The starting design is a 123-residue nanobody (VHH) directed at a toxin from Rickettsia, and the prediction cannot settle on how it sits against that target. Every structure and outcome described here is computed, by predicting the complex and assessing its interface, and none is measured.

The target, which may be a single domain of the toxin: MTKYRYNHEKNVKLLNERGIGFEEIIQSIADGNLLDIKLHHNQEKYKGQKILYVQMIAQVYAVLYIKGDKDVIFLNTLFPSRKAKKEFLKNKK

The starting binder: QLQLVESGGGLVQPGGSLRLSCEASGFTFSTANLGWYRQAPGKQRELVAFIYGYGITDYADSVKGRFTISRDNAKNTVYLQMNSLRPEDTAIYYCAKKEPGRPATDVSRIRYWGKGTPVTVSS

Computed backbone of the complex, before any changes:
């Protein structure tokens, strides 16, 4: 079973700056709204980092993470992604 | 041709175990998002367990701690280990492939299902 961890100070900063933090993301994933996972495009600089694309109502958030021990996923940061929203939600032909 | 073939269902007593298998072909397996769904008589098909590419997993609350989803990319196979089975787990179990950009719970948007493997939990 996947377990999520994150830095609490970062979570508070995200809540203050963006109105959304990691707990809302984790709940949305548990509700089945994880749309896709992609490897970070620059593995030489961001070794092991991957991106969760999570739907939150009409937004798609890119959530950067790394794999921890066993089933642990460490969430690093999040931001809304207009590119991912366009790719996943608006082009539904 | 895309195919999903479930196996491993059967009749088992309460408290027993079963291991379901889903062999996949016709698509790139290692990055595919796959899951197990079930449909009990008279009920709608529901998500049971899901495994994304790169191995992230999620479970319905009713099966957490009892069921384990896993994948073997070398065999193009997804497994569901079902332990501590209960009569309410009785259903037809389906393997499914989710397209990118759709929630796993959006059953109406899943295009590729296996034929299902029945599981009956009864004394």
């Amino acid at each position: 079973m996947t377990k999520y961890r994150y830095n609490h100070e970062k979570n508070v900063k995200l809540l203050n700056e963006r109105g959304i933090g990691f707990e809302e993301i984790i709940q949305s994933i548990a509700d089945g709204n994880l749309l896709d996972i992609k490897l970070h495009h620059n593995q030489e600089k961001y070794k092991g980092q991957k991106i969760l694309y999570v739907q939150m109502i009409a937004q798609v958030y890119a959530v950067l993470y790394i794999k921890g021990d066993k089933d642990v996923i460490f969430l690093n940061t999040l931001f809304p992604s207009r590119k991912a929203k366009k790719e996943f939600l608006k082009n539904k032909k | 041709q895309l195919q999903l073939v479930e196996s491993g269902g059967g009749l088992v007593q309460p408290g027993g175990s079963l291991r379901l298998s889903c062999e996949a072909s016709g698509f790139t397996f290692s990055t595919a998002n796959l899951g197990w769904y079930r449909q009990a008589p008279g009920k709608q098909r529901e998500l049971v367990a899901f495994i994304y590419g790169y191995g992230i997993t999620d479970y319905a609350d009713s099966v957490k701690g009892r069921f384990t989803i896993s994948r073997d990319n070398a065999k193009n196979t997804v497994y569901l280990q079902m332990n501590s089975l209960r009569p309410e787990d009785t259903a037809i179990y389906y393997c499914a492939k989710k397209e990118p950009g759709r929630p796993a719970t959006d059953v109406s948007r899943i295009r590729y299902w296996g034929k299902g493997t029945p599981v009956t939990v009864s004394s």

Residues are numbered sequentially along each chain, with no antibody numbering scheme. CDR1, CDR2 and CDR3 are the binder's variable loops, and all mutations are in the binder.

Q: What happens with Y to R at position 54 in CDR2, together with R to S at position 102 in CDR3?

A: The pair is predicted to impair binding relative to the start. One loop trades an aromatic ring for a positive charge, while the other gives up a positive charge. Neither design has a reliable placement, so contacts cannot explain the result.

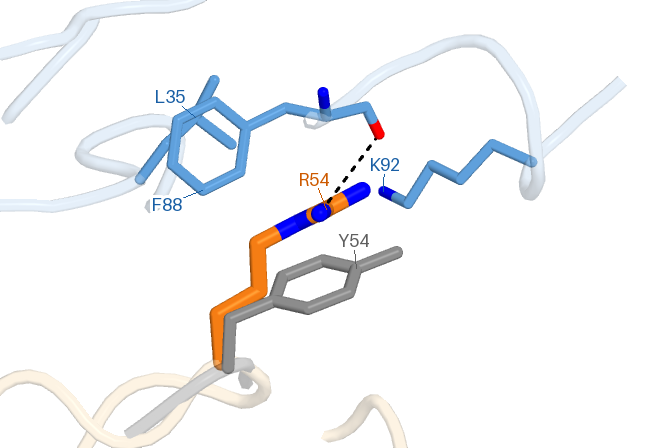
Y to R at position 54, with the old binder laid onto the new pose, the old side chain gray, the new one orange, and target L35, F88 and K92 blue. These views use one predicted model apiece and draw its polar contacts as dashes; a bond that most other predictions lack is treated as absent in the text.

Q: How does the starting design respond to Y to S at position 52 and D to E at position 58, both in CDR2?

A: Predicted affinity falls. The variant removes a large ring and lengthens an acidic side chain without changing its charge. Its position on the target remains uncertain, and neither mutation can be singled out.

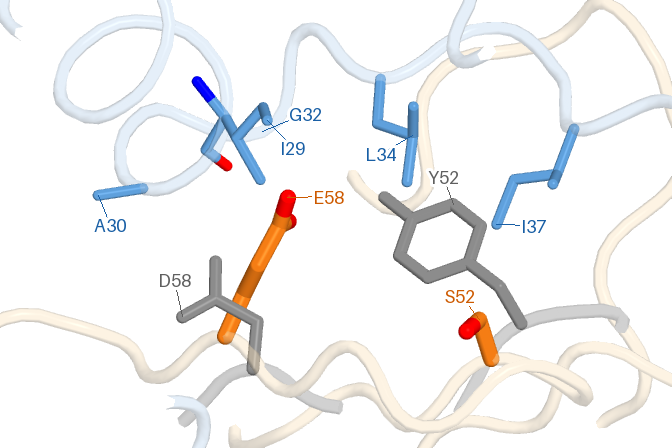
The mutations to S52 and E58, with target I29, A30, G32, L34 and I37.

Q: What about I to Y at position 56 with T to M at position 57, also in CDR2?

A: This variant is predicted to be harmful too. Both side chains grow, and position 57 loses its hydroxyl, but there is still no trustworthy interface to interpret. The start remains the best design so far.

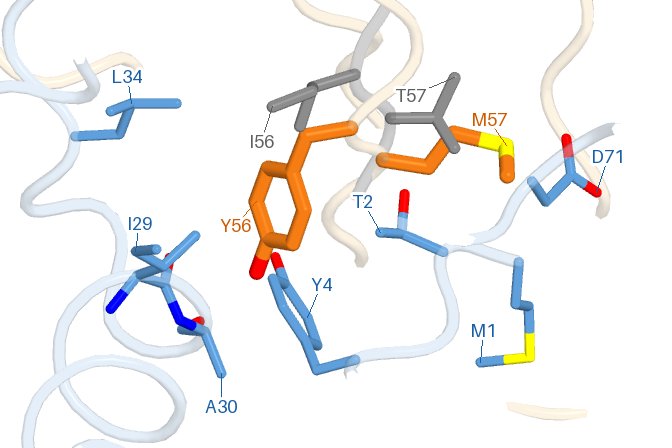
The mutations to Y56 and M57, with target M1, T2, Y4, I29, A30, L34 and D71.

Q: What does D to N at position 58 do by itself?

A: The modelled interaction gets far stronger, and this variant becomes the best design so far. The binder now takes a defined position, with N58 resting against target A30 and hydrogen bonding to the backbone of target I29 and A30, near the end of a helix. Helix ends of this kind expose carbonyl oxygens. An amide can donate hydrogen bonds to them while a negative carboxylate cannot, which probably explains why so small a change matters so much.

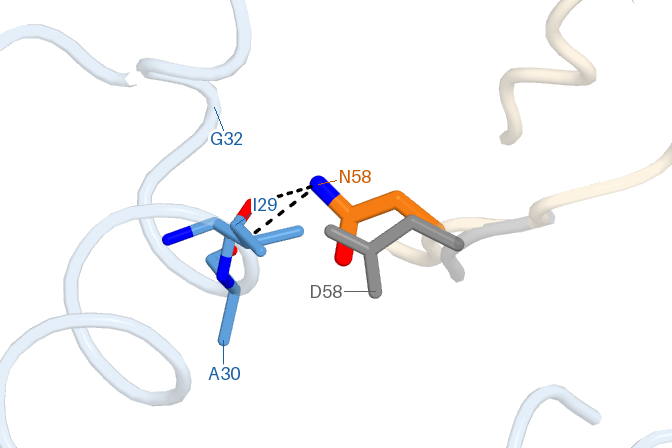
D to N at position 58, with target I29, A30 and G32.

Q: With N58 carried forward, what follows from P to L at position 100 in CDR3?

A: The mutation is predicted to weaken binding, so proline stays. Binder P100 lies against target D36, whereas leucine hardly reaches it despite being larger. The rigid proline ring may hold the loop in a shape that brings the surfaces together.

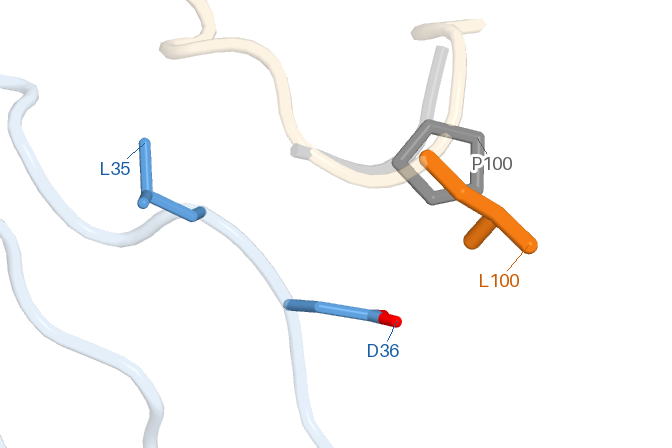
P to L at position 100, with target L35 and D36.

Q: How does R to V at position 102 in CDR3 fare?

A: Predicted affinity rises sharply, making this the best design so far. Binder R102 hydrogen bonds to the backbone of target N91, but it also lies against target K92, putting positive charges close together. Valine gives up those contacts and only grazes target L35. Meanwhile binder P100 gains contact with target F88, and binder T105 forms a hydrogen bond to the backbone of target D31. Since valine touches so little, the benefit likely comes from relieving repulsion and letting the loop settle.

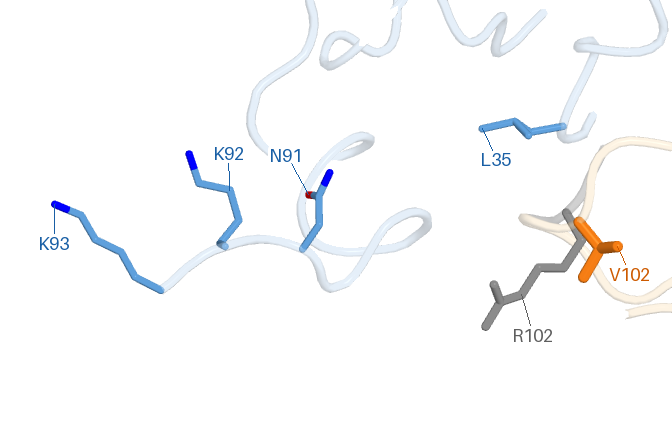
R to V at position 102, with target L35, N91, K92 and K93.

Q: On the design carrying N58 and V102, what is the effect of P to M at position 103?

A: The modelled interaction gets weaker, and the mutation is dropped. Binder P103 sits against L35, a hydrophobic residue on a target strand. Methionine instead meets the polar loop residue N33 of the target, and the bond from binder T105 to target D31 disappears. A flexible side chain seems a poor replacement for a ring that both shapes CDR3 and covers a nonpolar spot.

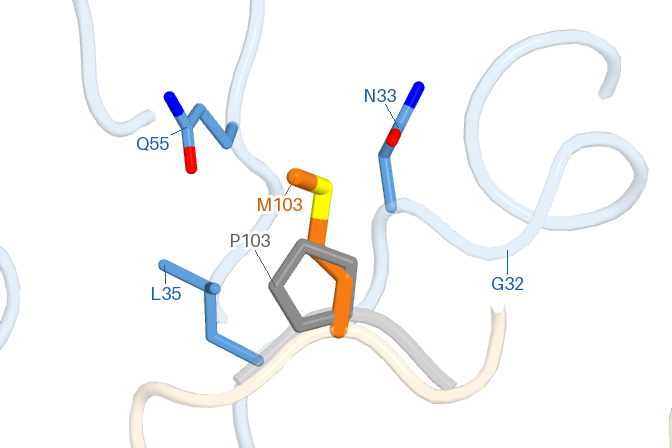
P to M at position 103, with target G32, N33, L35 and Q55.

Q: What comes of I to W at position 56 in CDR2?

A: It is predicted to be very harmful, and isoleucine is retained. Binder I56 nestles among target T2, I37, Y65 and I73. Tryptophan leaves T2 and extends its reach to target Y4, I29, L34 and L52, while the neighbouring binder T57 loses its hydrogen bonds with target T2. The bulky ring apparently makes its extra contacts at the price of displacing the adjoining part of CDR2.

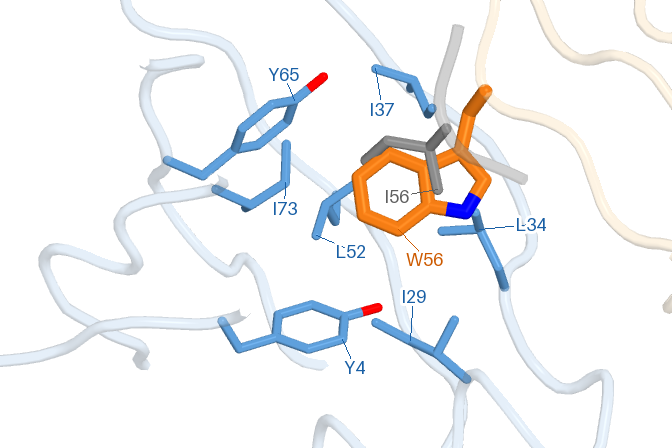
I to W at position 56, with target Y4, I29, L34, I37, L52, Y65 and I73.

Q: What happens when N to W at position 58 is combined with A to L at position 104 in CDR3?

A: Together they are predicted to improve binding, and both join V102 in the best design so far. Like asparagine, binder W58 touches target A30 and hydrogen bonds to the backbone of target I29 and A30, consistent with its ring NH serving as the donor. Binder L104 keeps alanine's backbone hydrogen bond with target G32 and adds packing against that glycine. The bond from binder T105 to target D31 is lost, so it appears dispensable. The larger side chains may cover this surface better, but their shares of the gain cannot be separated.

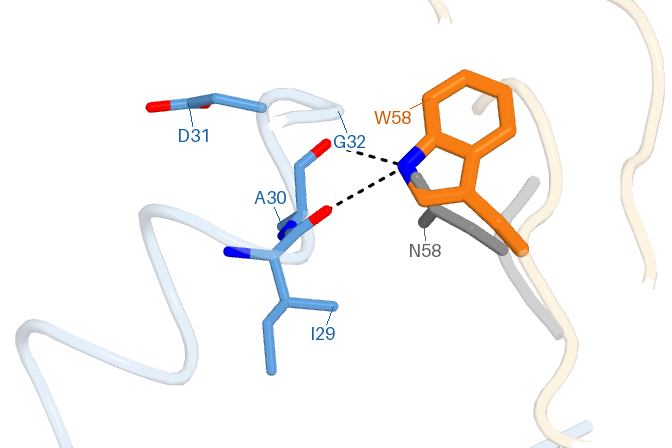
N to W at position 58, with target I29, A30, D31 and G32.

Q: With W58, V102 and L104 in place, what does Y to D at position 54 do?

A: Predicted affinity falls steeply, so tyrosine stays. Binder Y54 lies across target I37, L39 and K50. Aspartate forms a salt bridge with target K50 and a hydrogen bond to target Y65, and its backbone bonds to target K67, but it no longer touches L39. Binder T57 and W58 also lose their bonds to the backbone of target T2 and I29, respectively. The new polar contacts probably cannot repay the loss of the ring and the cost of stripping water from a charge.

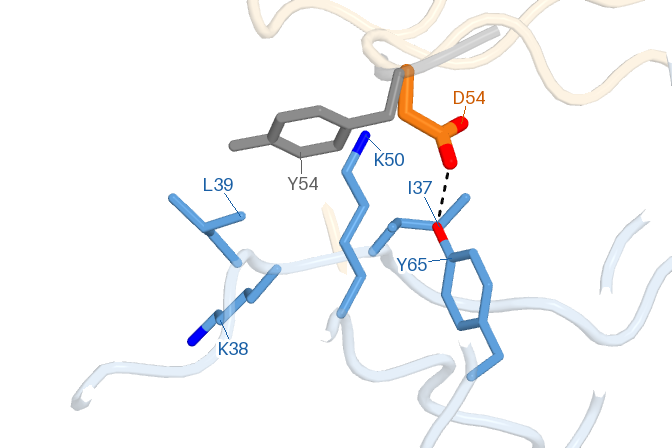
Y to D at position 54, with target I37, K38, L39, K50 and Y65.

Q: And Y to M at position 54, paired with G to L at position 101 in CDR3?

A: This variant is predicted to weaken binding greatly and is set aside. Methionine keeps tyrosine's partners and adds target K38. Where glycine only brushes target L35 and F88, leucine presses on target L35 and E87 and makes a backbone hydrogen bond with L35. Further packing appears at binder I56, W58 and P103. However, binder T57 loses its bond to the backbone of target T2, and binder Y59 and K64 let go of target M1. Loosening the hold on the target's N-terminus may outweigh the gains, though either mutation could be responsible.

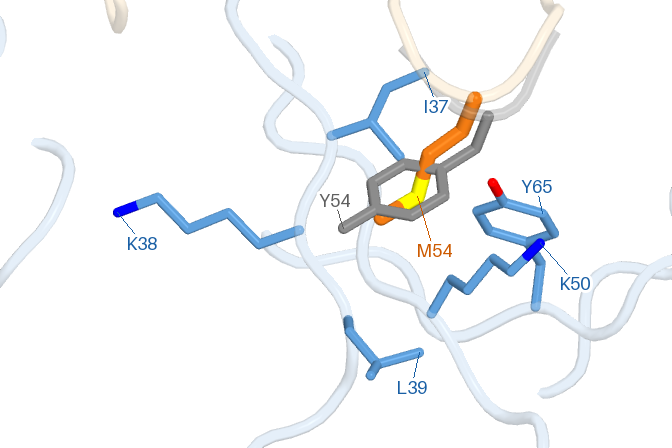
Y to M at position 54, with target I37, K38, L39, K50 and Y65.

Q: What results from I to L at position 56 along with L to A at position 104?

A: The combination is predicted to impair binding and is not kept. Binder L56 holds on to target I37 and picks up L34, but leaves T2, Y65 and I73, and the hydrogen bonds between binder T57 and target T2 vanish. Binder A104 scarcely meets target G32, losing both the packing and the backbone bond. Either site could contribute.

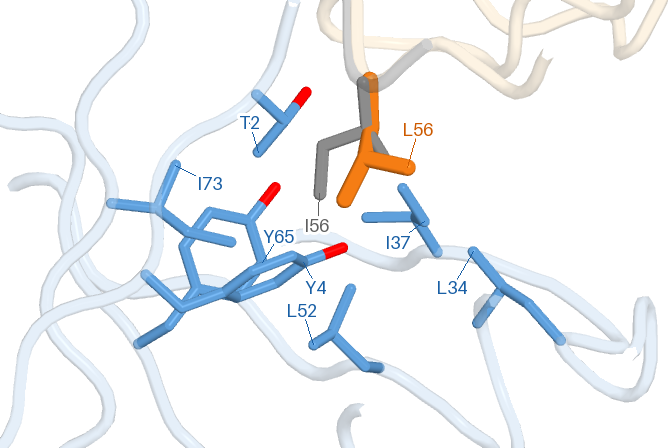
I to L at position 56 in the paired variant, with target T2, Y4, L34, I37, L52, Y65 and I73.

Q: What does I to L at position 56 do alone?

A: The modelled interaction is again weaker than in the best design so far. Leucine touches target T2, L34 and I37 but misses Y65 and I73, and binder T57 loses its bond to the backbone of target T2. Leucine and isoleucine are the same size and differ in where they branch, which suggests that this pocket selects for shape as well as hydrophobicity.

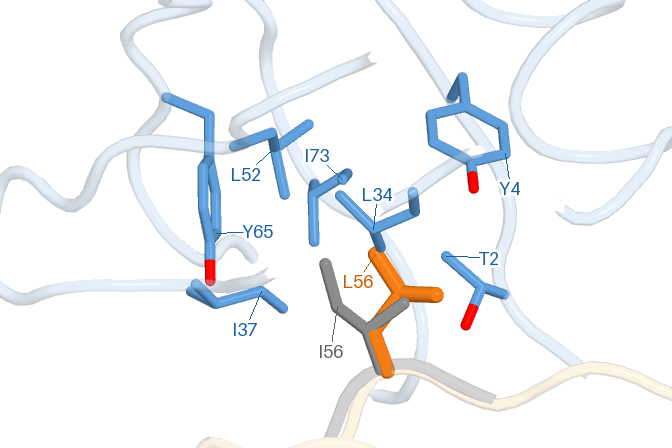
I to L at position 56, with target T2, Y4, L34, I37, L52, Y65 and I73.

Q: How does G to V at position 101 turn out?

A: It is predicted to be harmful, and glycine remains. Valine settles against target F88 and N91, making more contact than glycine does. Yet binder P103 comes off target L35, and binder W58 loses its bond to the backbone of target I29. Glycine may allow a backbone shape or a close approach that a branched side chain hinders.

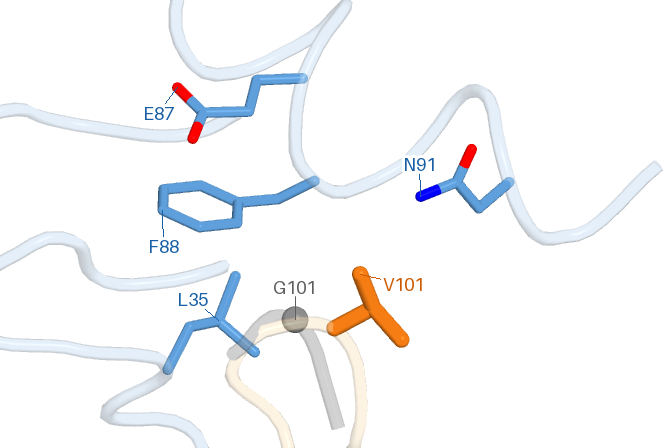
G to V at position 101, with target L35, E87, F88 and N91.

Q: What is the effect of I to F at position 56?

A: Predicted affinity falls, leaving the best design so far unchanged. Phenylalanine adds contact with target Y4, I29, L34 and L52 while losing target Y65. As with tryptophan, binder T57 no longer hydrogen bonds with target T2. An aromatic ring here again seems to fit only at its neighbour's expense.

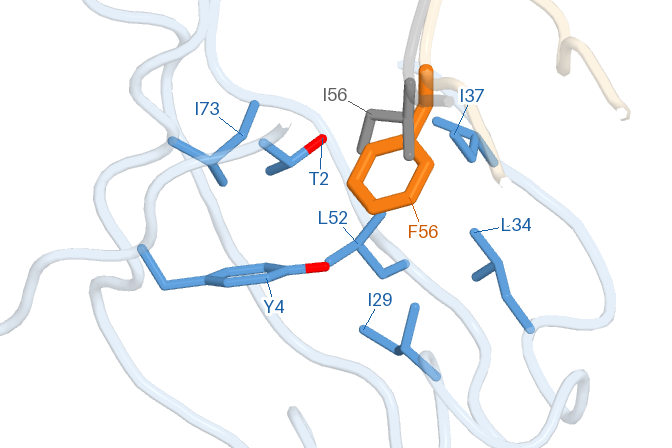
I to F at position 56, with target T2, Y4, I29, L34, I37, L52 and I73.

Q: What if I to L at position 56 comes with V to I at position 102?

A: The variant is predicted to weaken binding and is dropped. Binder I102 only skims target L35, just as valine does. Binder L56 meets target L34, I37 and I73 but not T2 or Y65. Binder T57 loses part of its hydrogen bonding with target T2, and binder Y59 leaves target M1. This resembles the effect of L56 alone, so little can be concluded about I102.

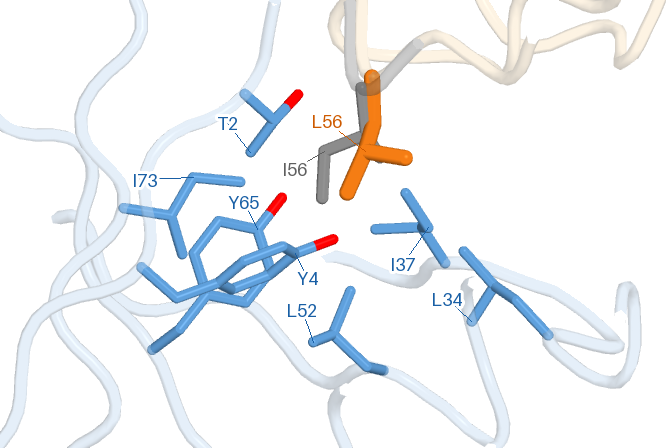
I to L at position 56 in this variant, with target T2, Y4, L34, I37, L52, Y65 and I73.

Q: What happens with G to I at position 101 and V to M at position 102?

A: The modelled interaction gets much weaker. In place of glancing contacts, binder I101 forms a backbone hydrogen bond with target L35 and lies against target D36, E87 and F88, while binder M102 reaches target N91. Binder P103 gains target F88, and binder R109 bonds to the backbone of target N91. In CDR2, however, T57 loses hydrogen bonds to target T2 and W58 loses its bond to target I29. The pair may shift the binder toward CDR3 contacts at the expense of CDR2.

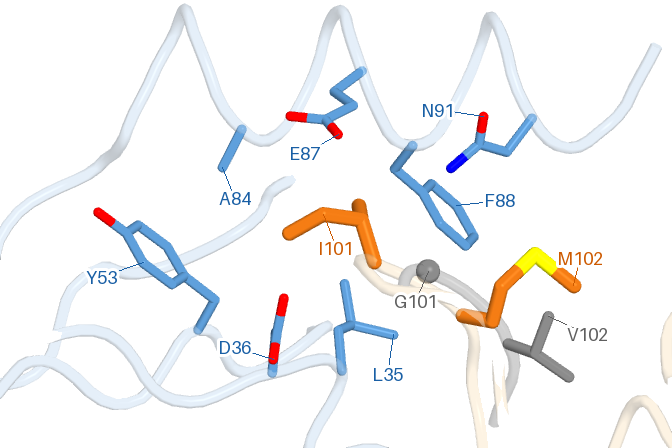
The mutations to I101 and M102, with target L35, D36, Y53, A84, E87, F88 and N91.

The best design overall differs from the start by D to W at position 58, R to V at position 102 and A to L at position 104. It has a confidently modelled interface and is predicted to bind far better than the start.

Its sequence: QLQLVESGGGLVQPGGSLRLSCEASGFTFSTANLGWYRQAPGKQRELVAFIYGYGITWYADSVKGRFTISRDNAKNTVYLQMNSLRPEDTAIYYCAKKEPGVPLTDVSRIRYWGKGTPVTVSS

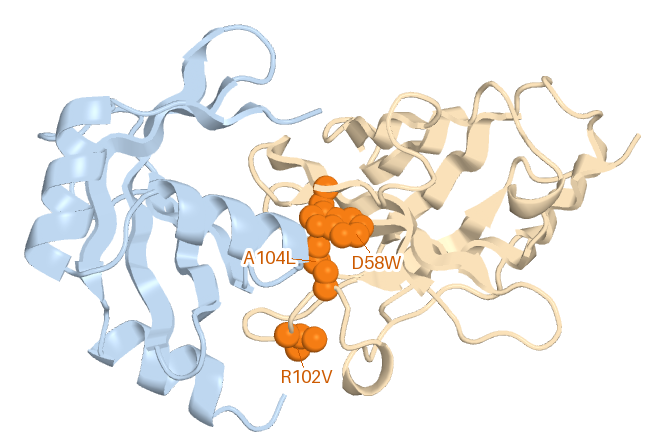
The whole final complex, with the target pale blue, the binder pale orange and the side chains that differ from the start as orange spheres.

Against this target, the predictions favor a binder anchored by CDR2. Position 58 does best with a neutral hydrogen bond donor, W or N, facing the backbone of target I29 and A30. Position 56 prefers isoleucine, which fits beside target I37, Y65 and I73 while leaving binder T57 bonded to target T2. Binder Y54 covers target I37, L39 and K50, binder Y52 meets target L34 and I37, and binder Y59 and framework K64 hold target M1. Binder N33 in CDR1 adds a hydrogen bond to target D36, as does binder K98 to the backbone of target L35.

Along CDR3, the predictions favor prolines at 100 and 103, glycine at 101, a small uncharged residue such as valine at 102 and, in company with W58, leucine at 104 against target G32. They disfavor acidic side chains at 54 and 58, a positive charge at 102 near target K92, leucine or aromatic rings at 56, and bulk at 101. Above all, they disfavor extra packing that costs the hydrogen bonds between CDR2 and the target.